Nanobody variants against a DUF5611 domain-containing protein

The starting design is a 121-residue nanobody (VHH) that sits against a largely helical face of a DUF5611 domain-containing protein from Euryarchaeota, mainly through CDR3. All structures and binding effects described here are computed, not measured.

Target sequence: MQEYKLKRGFKPETDRIHECLKEAFPSEIKEEDGKFVTSYGVLSKITVWIEGKKLAVDTESDTSMTDDELILDSNKRFRDFLYAATGYTAKERLKQAKKEVSK

Starting design: EVQLVESGGGVVQPGGSLRLSCAASGFSIGKSIMYWYRQAAGIERELIARITSSGTTDYVDSVKGRFTISRDNSENTMYLQMNSLRAEDTGLYYCAKVDPRGIPDGIFYIWGQGTLVTVSS

Co-folded model of the target and the binder:
């Protein structure tokens, strides 16, 4: 499970996160216990929800996947989702994660 | 189990040539996207070449025209032909493949152990 900060102007609202997920992934989205669940490509399960004022994400991967192009597309769509939902780029999110660990 | 084993590194003079091999097991190299990376002392690994499952190749500018990536699907082996070698090409050379077990907010690779290339006058 990973928590992501939301940039100023990116509200921690479940309807907004649902729309971000719907735009990033072509798969059906289910709602379970206040969380949104979908899957795509190498990501056999993607679970997202709002935790306080942050975006919470949990993922499971198909470790037997051999289709490298689908693996890379899955990663790209996931990063697109995170950019749309959080307002931060992958580079900015990595910098935030490193700062959290180093404290 | 996926394994990558590089070989063919050595010591050469500037302007010389080397051919590196990457022997793969546990998957089909011809159905994969394969990479060559290199790492000079004190520097992060850098991508230098890529070959897709369809055979499309890409190179970073610093090696274009000097290096050629190829593969032999019947031997499950990828190659890097390195010509017109320069001192700046000195480093540890790795082949790599995308790791499906990686964290989705990043791209992770399965790596070989590397083969050392030294270009010295």
């Amino acid at each position: 499970m990973q928590e992501y900060k939301l940039k100023r102007g990116f509200k921690p609202e479940t309807d907004r996160i649902h729309e971000c997920l719907k735009e990033a992934f072509p798969s059906e989205i289910k709602e379970e216990d206040g969380k949104f669940v979908t899957s795509y490509g190498v990501l056999s399960k993607i679970t997202v929800w709002i935790e306080g004022k942050k975006l919470a994400v949990d993922t499971e991967s198909d470790t037997s996947m051999t289709d490298d192009e689908l693996i890379l597309d899955s990663n790209k769509r996931f990063r697109d989702f995170l950019y749309a939902a959080t307002g931060y780029t992958a580079k900015e999110r990595l910098k935030q994660a490193k700062k959290e660990v180093s404290k | 189990e996926v394994q990558l084993v590089e070989s063919g590194g050595g010591v050469v003079q500037p302007g010389g040539s080397l051919r590196l091999s990457c022997a793969a097991s546990g998957f089909s190299i011809g159905k994969s996207i394969m990479y060559w990376y290199r790492q000079a002392a004190g520097i992060e690994r850098e991508l230098i070449a890529r070959i897709t499952s369809s055979g499309t190749t890409d190179y970073v500018d610093s090696v274009k025209g000097r290096f050629t990536i190829s593969r032999d699907n019947s031997e499950n082996t990828m190659y890097l032909q390195m010509n017109s070698l320069r001192a700046e090409d000195t480093g540890l050379y790795y082949c790599a493949k995308v790791d499906p077990r990686g964290i989705p907010d990043g791209i992770f690779y399965i790596w070989g152990q590397g083969t050392l290339v030294t270009v010295s006058s």

Numbering is sequential along each chain and follows no antibody scheme. Binder I33, in CDR1, rests on target D68 and E69 with a backbone hydrogen bond to D68, which also forms a salt bridge with binder K97. Along CDR3, V98, P100 and R101 cover target T63, I71 and L72. Binder P104 lies against target L43, T59 and F78, and binder I107 against target L72 and N75. The backbones of binder P104 and G106 hydrogen-bond to target N75, while binder D105 meets target F78 and L82 and forms a salt bridge with R93.

Each variant mutates the parent sequence, the best binder so far.

1. All told, the V98Y+D105W variant is predicted to bind more weakly. It has no reliable pose, so its contacts are unknown. Tryptophan cannot keep the salt bridge from binder D105 to target R93, and tyrosine may crowd target I71 and L72.

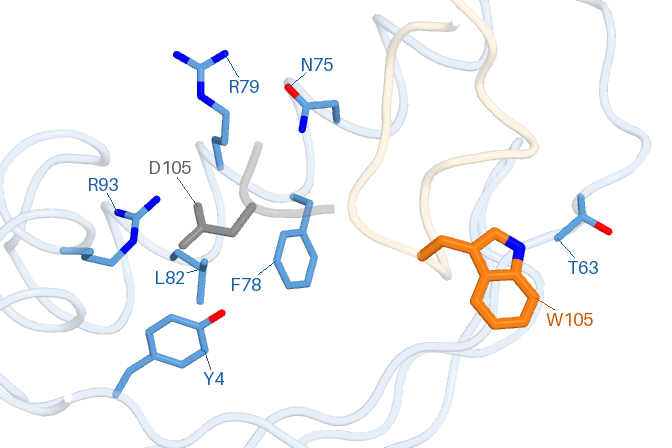
D105W overlaid on the parent pose near target F78, L82 and R93, with the old side chain gray, the new one orange and target residues blue. These views use one predicted model apiece and draw its polar contacts as dashes; the text counts only contacts that most of the models share.

2. With V98L+P100M, the modelled binder appears to bind less tightly. The original residues both touch target I71, but the variant cannot be placed with confidence. Losing proline may loosen the loop.

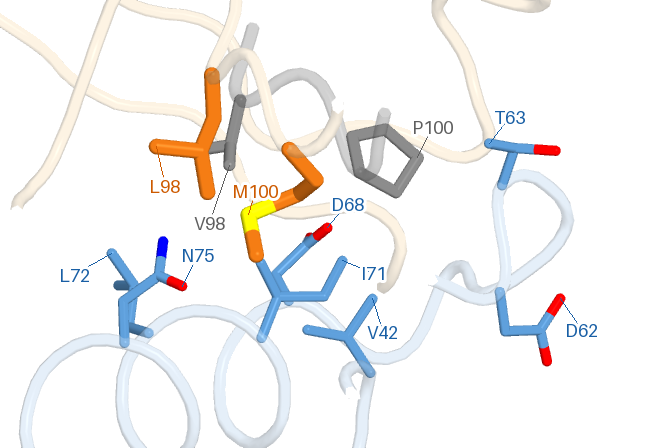
V98L+P100M near target T63, I71 and L72.

3. Predicted binding strength for P104L+G106Q is higher than for the parent sequence. Binder L104 keeps target T59 and the backbone bond to N75, but leaves L43 and F78. Binder Q106 trades glycine's bond to target N75 for contact with L94, and binder I103 gains target V42. The new packing may outweigh the losses. Both mutations are carried forward.

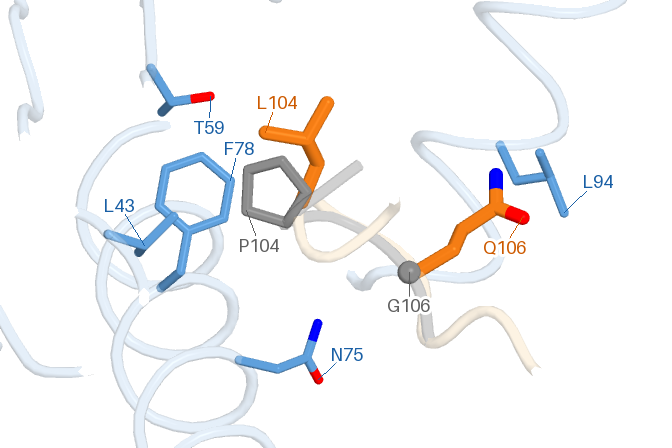
P104L+G106Q near target T59, N75 and L94.

4. G102L+L104H is expected to leave complex formation about unchanged. Where glycine has no lasting contact, binder L102 lies against target V42, L43, S74 and N75, with a backbone bond to S61. Binder H104 exchanges target T59 and N75 for Q2, while binder P100 and I103 lose target I71 and V42, respectively. Gains and losses may cancel, and the parent sequence stays.

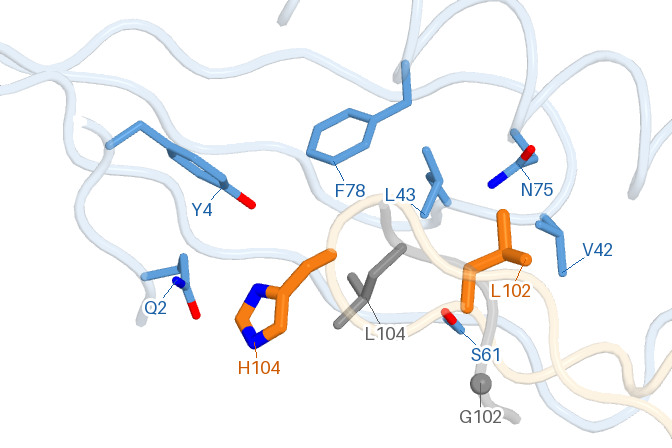
G102L+L104H near target Q2, V42, L43 and S61.

5. If V98P+R101K+I103V+L104P were made, predicted binding would be compromised. No dependable pose emerges. Prolines restrict the backbone and lack an amide hydrogen, which could disturb the loop where binder L104 bonds to target N75.

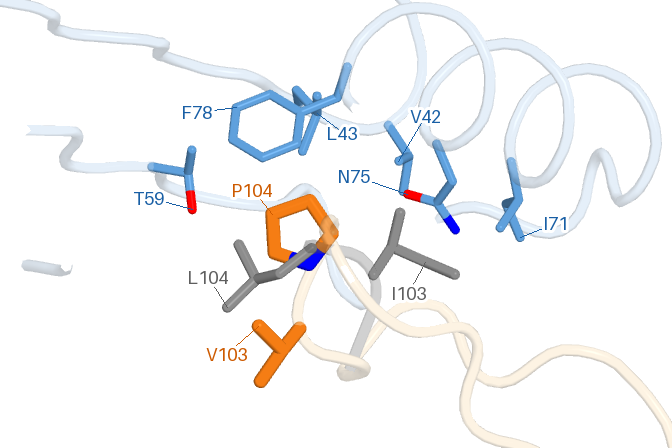
I103V and L104P near target V42, T59 and N75.

6. Overall, the V98L+D99T+G102L+L104H variant is computed to bind more strongly. Binder L98 keeps target L72 and swaps I71 for D68, while binder T99 only grazes target I71. Binder L102 covers target V42, L43, S74 and N75, and binder H104 hydrogen-bonds to target Q2. Binder P100 shifts from target I71 to M65, and binder R101 and I103 lose some packing. The comparison with variant 4 points to V98L+D99T as helpful in this setting, perhaps by removing a negative charge near an acidic stretch of the target. All four mutations are kept.

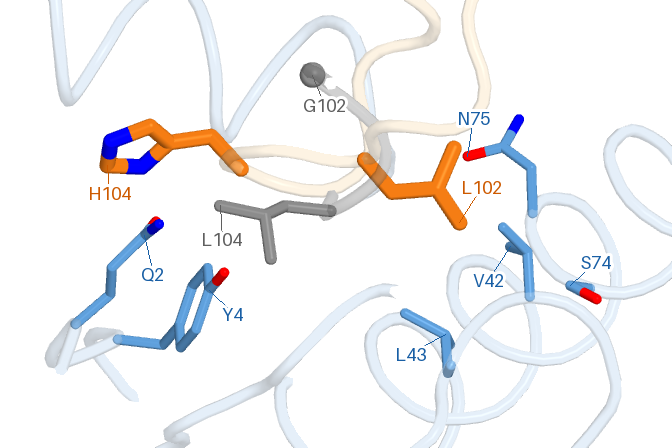
G102L and L104H near target Q2, V42 and L43, with the old binder overlaid on the new pose.

7. With P100N+L102V, the binder is predicted to bind less tightly. Binder N100 adds hydrogen bonds to the backbone of target T63 and M65, and binder H104 to that of target V57. Binder V102 keeps target V42 and L43 and gains a backbone bond to S61, but no longer reaches S74 or N75. The added bonds apparently do not repay the loss of leucine's reach or proline's rigidity.

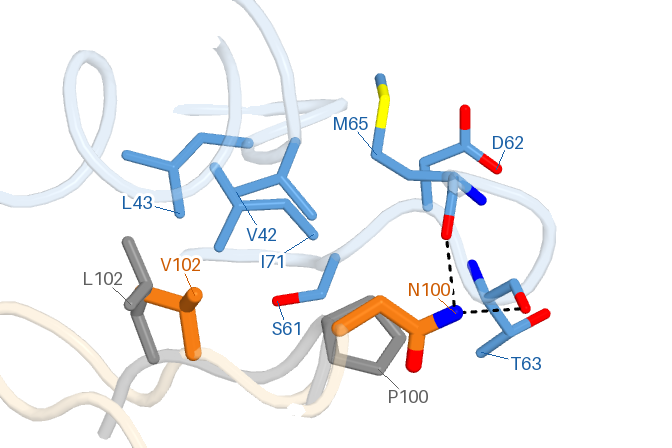
P100N+L102V near target V42, L43, T63 and M65.

8. Computed binding strength for L98I+T99D+L102F+H104V is far lower than for the parent sequence. Binder I98 keeps the same partners, but D99 and F102 make no stable contact. Binder V104 gives up target Q2 for a backbone bond to N75. Binder R101 and I103 regain packing, seemingly too little to replace that of L102.

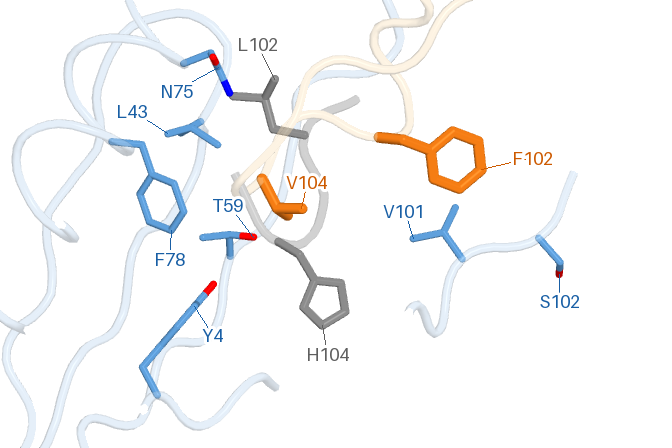
L102F and H104V near target L43, N75 and F78.

9. K31R+P100N is predicted to strongly disfavor complex formation. Binder K31 has no persistent contact to lose, whereas P100 rests on target T63 and M65. The new pose is uncertain, and the contacts do not explain why the drop exceeds that of variant 7.

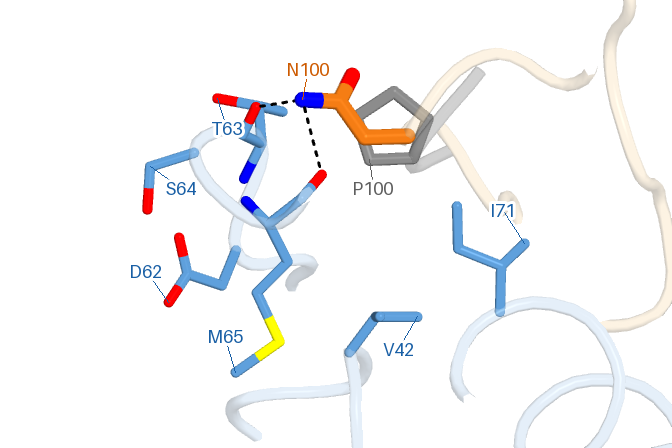
P100N near target T63 and M65.

10. If I33Y+P100K+R101H+I107Y were made, modelled binding would be severely compromised. The variant has no trustworthy placement. Tyrosines may be too bulky where the isoleucines meet target D68, E69 and N75, and lysine replaces a compact ring with a flexible, charged chain.

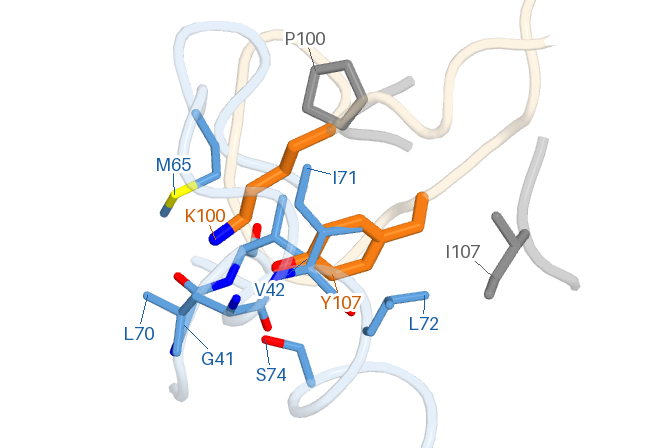
P100K and I107Y overlaid on the parent pose near target M65, I71 and L72.

11. All told, the I107V+F108S variant is predicted to bind much more strongly. Binder V107 still touches target N75, and binder position 108 has no steady partner before or after. Nearby, binder Q106 and the backbone of D105 gain hydrogen bonds to target R79, while binder L102 loses target S74. Smaller side chains may let the loop settle against the helix. Both mutations join the parent sequence.

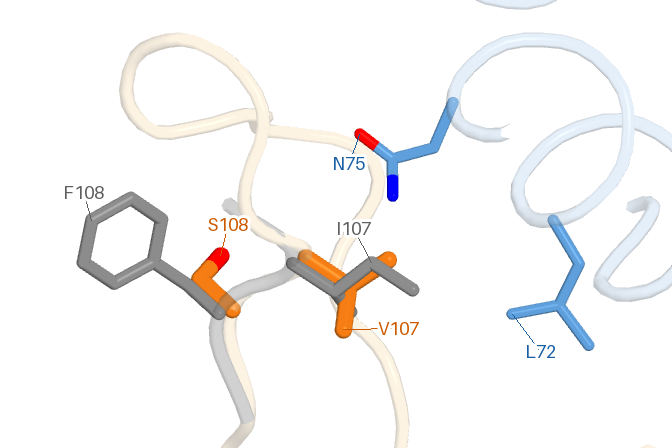
I107V+F108S near target L72 and N75.

12. With L102K+H104P, the modelled binder appears to bind far less tightly. Its pose is unresolved. Lysine would bring a charge to nonpolar target V42 and L43, and proline cannot reproduce histidine's hydrogen bond to target Q2.

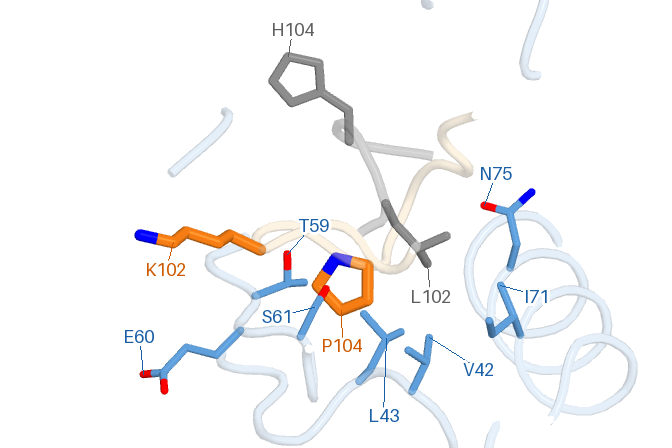
L102K+H104P overlaid on the parent pose near target V42, L43 and T59.

13. Predicted binding strength for L102F+Q106M is lower than for the parent sequence. Unlike in variant 8, binder F102 keeps leucine's partners, and it adds target S74. Binder M106 only brushes target N75 and L94, and the hydrogen bonds from binder positions 105 and 106 to target R79 disappear, a plausible source of the loss.

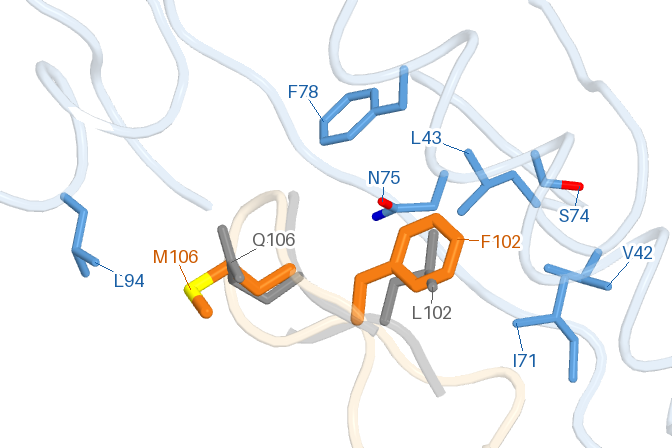
L102F+Q106M near target V42, L43, N75 and L94.

14. L102G+H104P is expected to heavily disfavor complex formation. Glycine gives up the packing on target V42, L43 and N75. Binder P104 leaves target Q2 for L43, T59 and F78, and binder D105 loses its backbone bond to target N75. Binder P100 picks up target V42, S61 and I71, apparently without making up the difference.

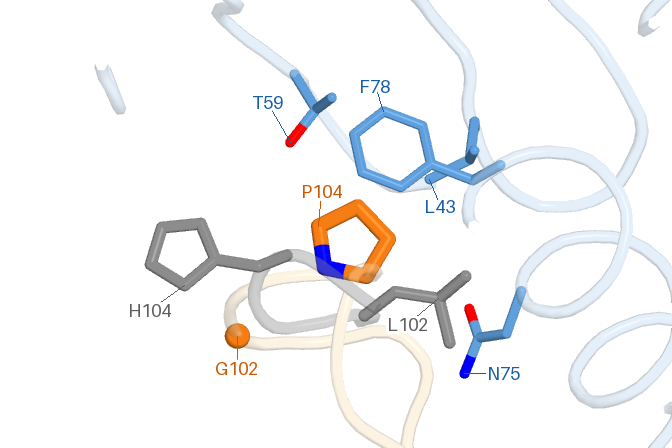
L102G+H104P near target L43, T59 and F78, with the old binder overlaid on the new pose.

15. If S32I+D105F were made, computed binding would suffer greatly. No reliable pose is found. Binder S32 only skims target D68, so the likelier cost is binder D105 and its salt bridge to target R93. As in variant 1, an aromatic side chain might suit target F78 and L82 but cannot supply the charge.

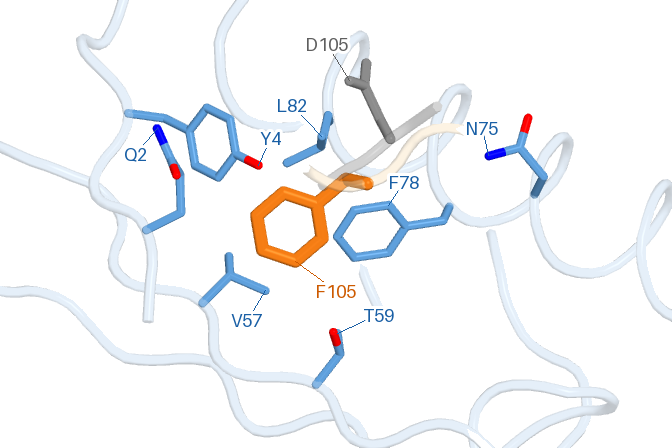
D105F near target N75, F78 and L82.

16. Taken together, H104P+V107I is predicted to bind much more weakly. Binder P104 touches target Q2 and F78 without histidine's hydrogen bond. Binder I107 reaches target L72, but binder D105 and Q106 lose their bonds to target R79. This fits a role for the smaller valine in variant 11, though proline could also be responsible.

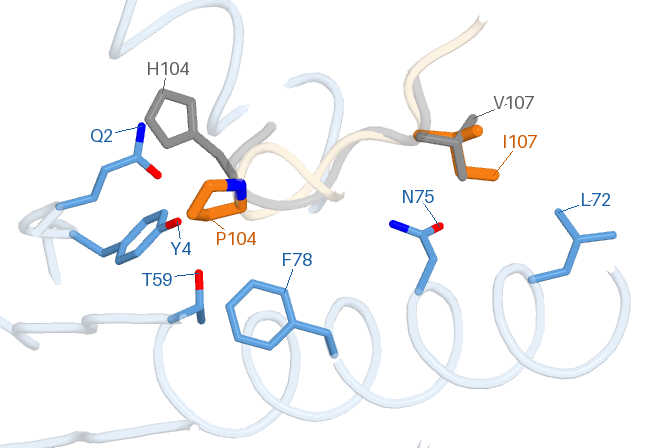
H104P+V107I near target Q2, L72, N75 and F78.

17. With R50L+L98G+P100L+R101I, the binder is expected to bind far less tightly. It cannot be positioned reliably. Binder R50 and R101 are marginal contacts, so the loss more plausibly comes from removing the L98 side chain and the P100 ring, which together cover target T63, M65, D68 and L72.

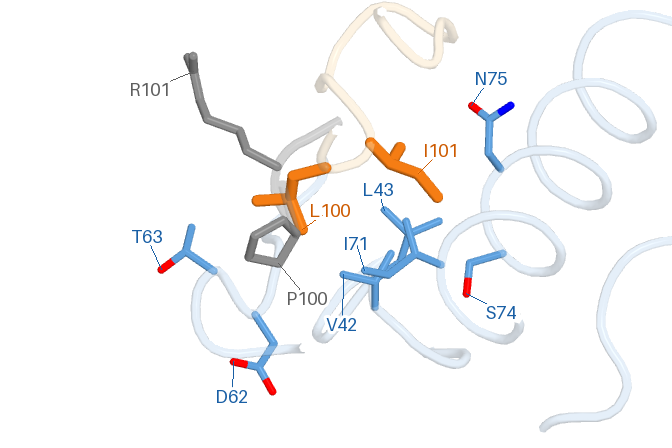
P100L and R101I near target V42, T63 and I71.

The best design is variant 11, which carries V98L+D99T+G102L+P104H+G106Q+I107V+F108S relative to the start. It is predicted to bind far better than the starting design, and its interface is modelled with confidence.

Final design: EVQLVESGGGVVQPGGSLRLSCAASGFSIGKSIMYWYRQAAGIERELIARITSSGTTDYVDSVKGRFTISRDNSENTMYLQMNSLRAEDTGLYYCAKLTPRLIHDQVSYIWGQGTLVTVSS

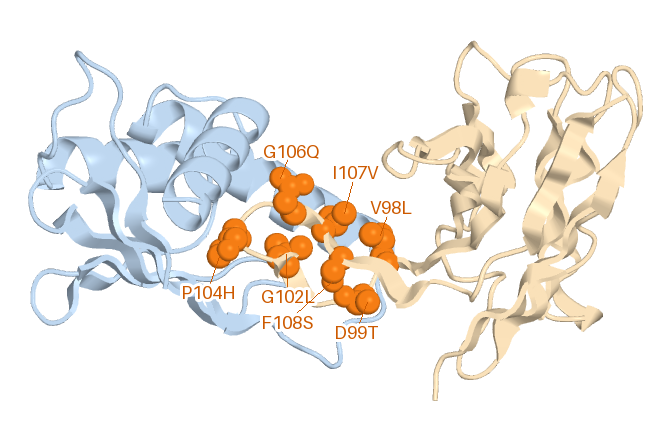
The final complex, with the target pale blue, the binder pale orange and side chains that differ from the start as orange spheres.

The predictions favor a binder anchored by charge at both ends of its CDR3 contacts: K97 against target D68, and D105 against target R93. Compact nonpolar side chains supply the packing, with binder I33 and L98 around target D68 and L72, binder P100 on target T63 and M65, and binder L102 on target V42 and L43. Positions 104 and 106 favor hydrogen-bonding side chains, histidine for target Q2 and glutamine for target R79. Neutral T99 and the smaller V107 and S108 may help the binder indirectly.

Because mutations always come in groups, each single-position preference is an inference. The predictions argue against replacing binder P100, putting an aromatic residue at 105, shrinking or charging L102, returning proline to 104, or giving up the hydrogen bonds to target R79.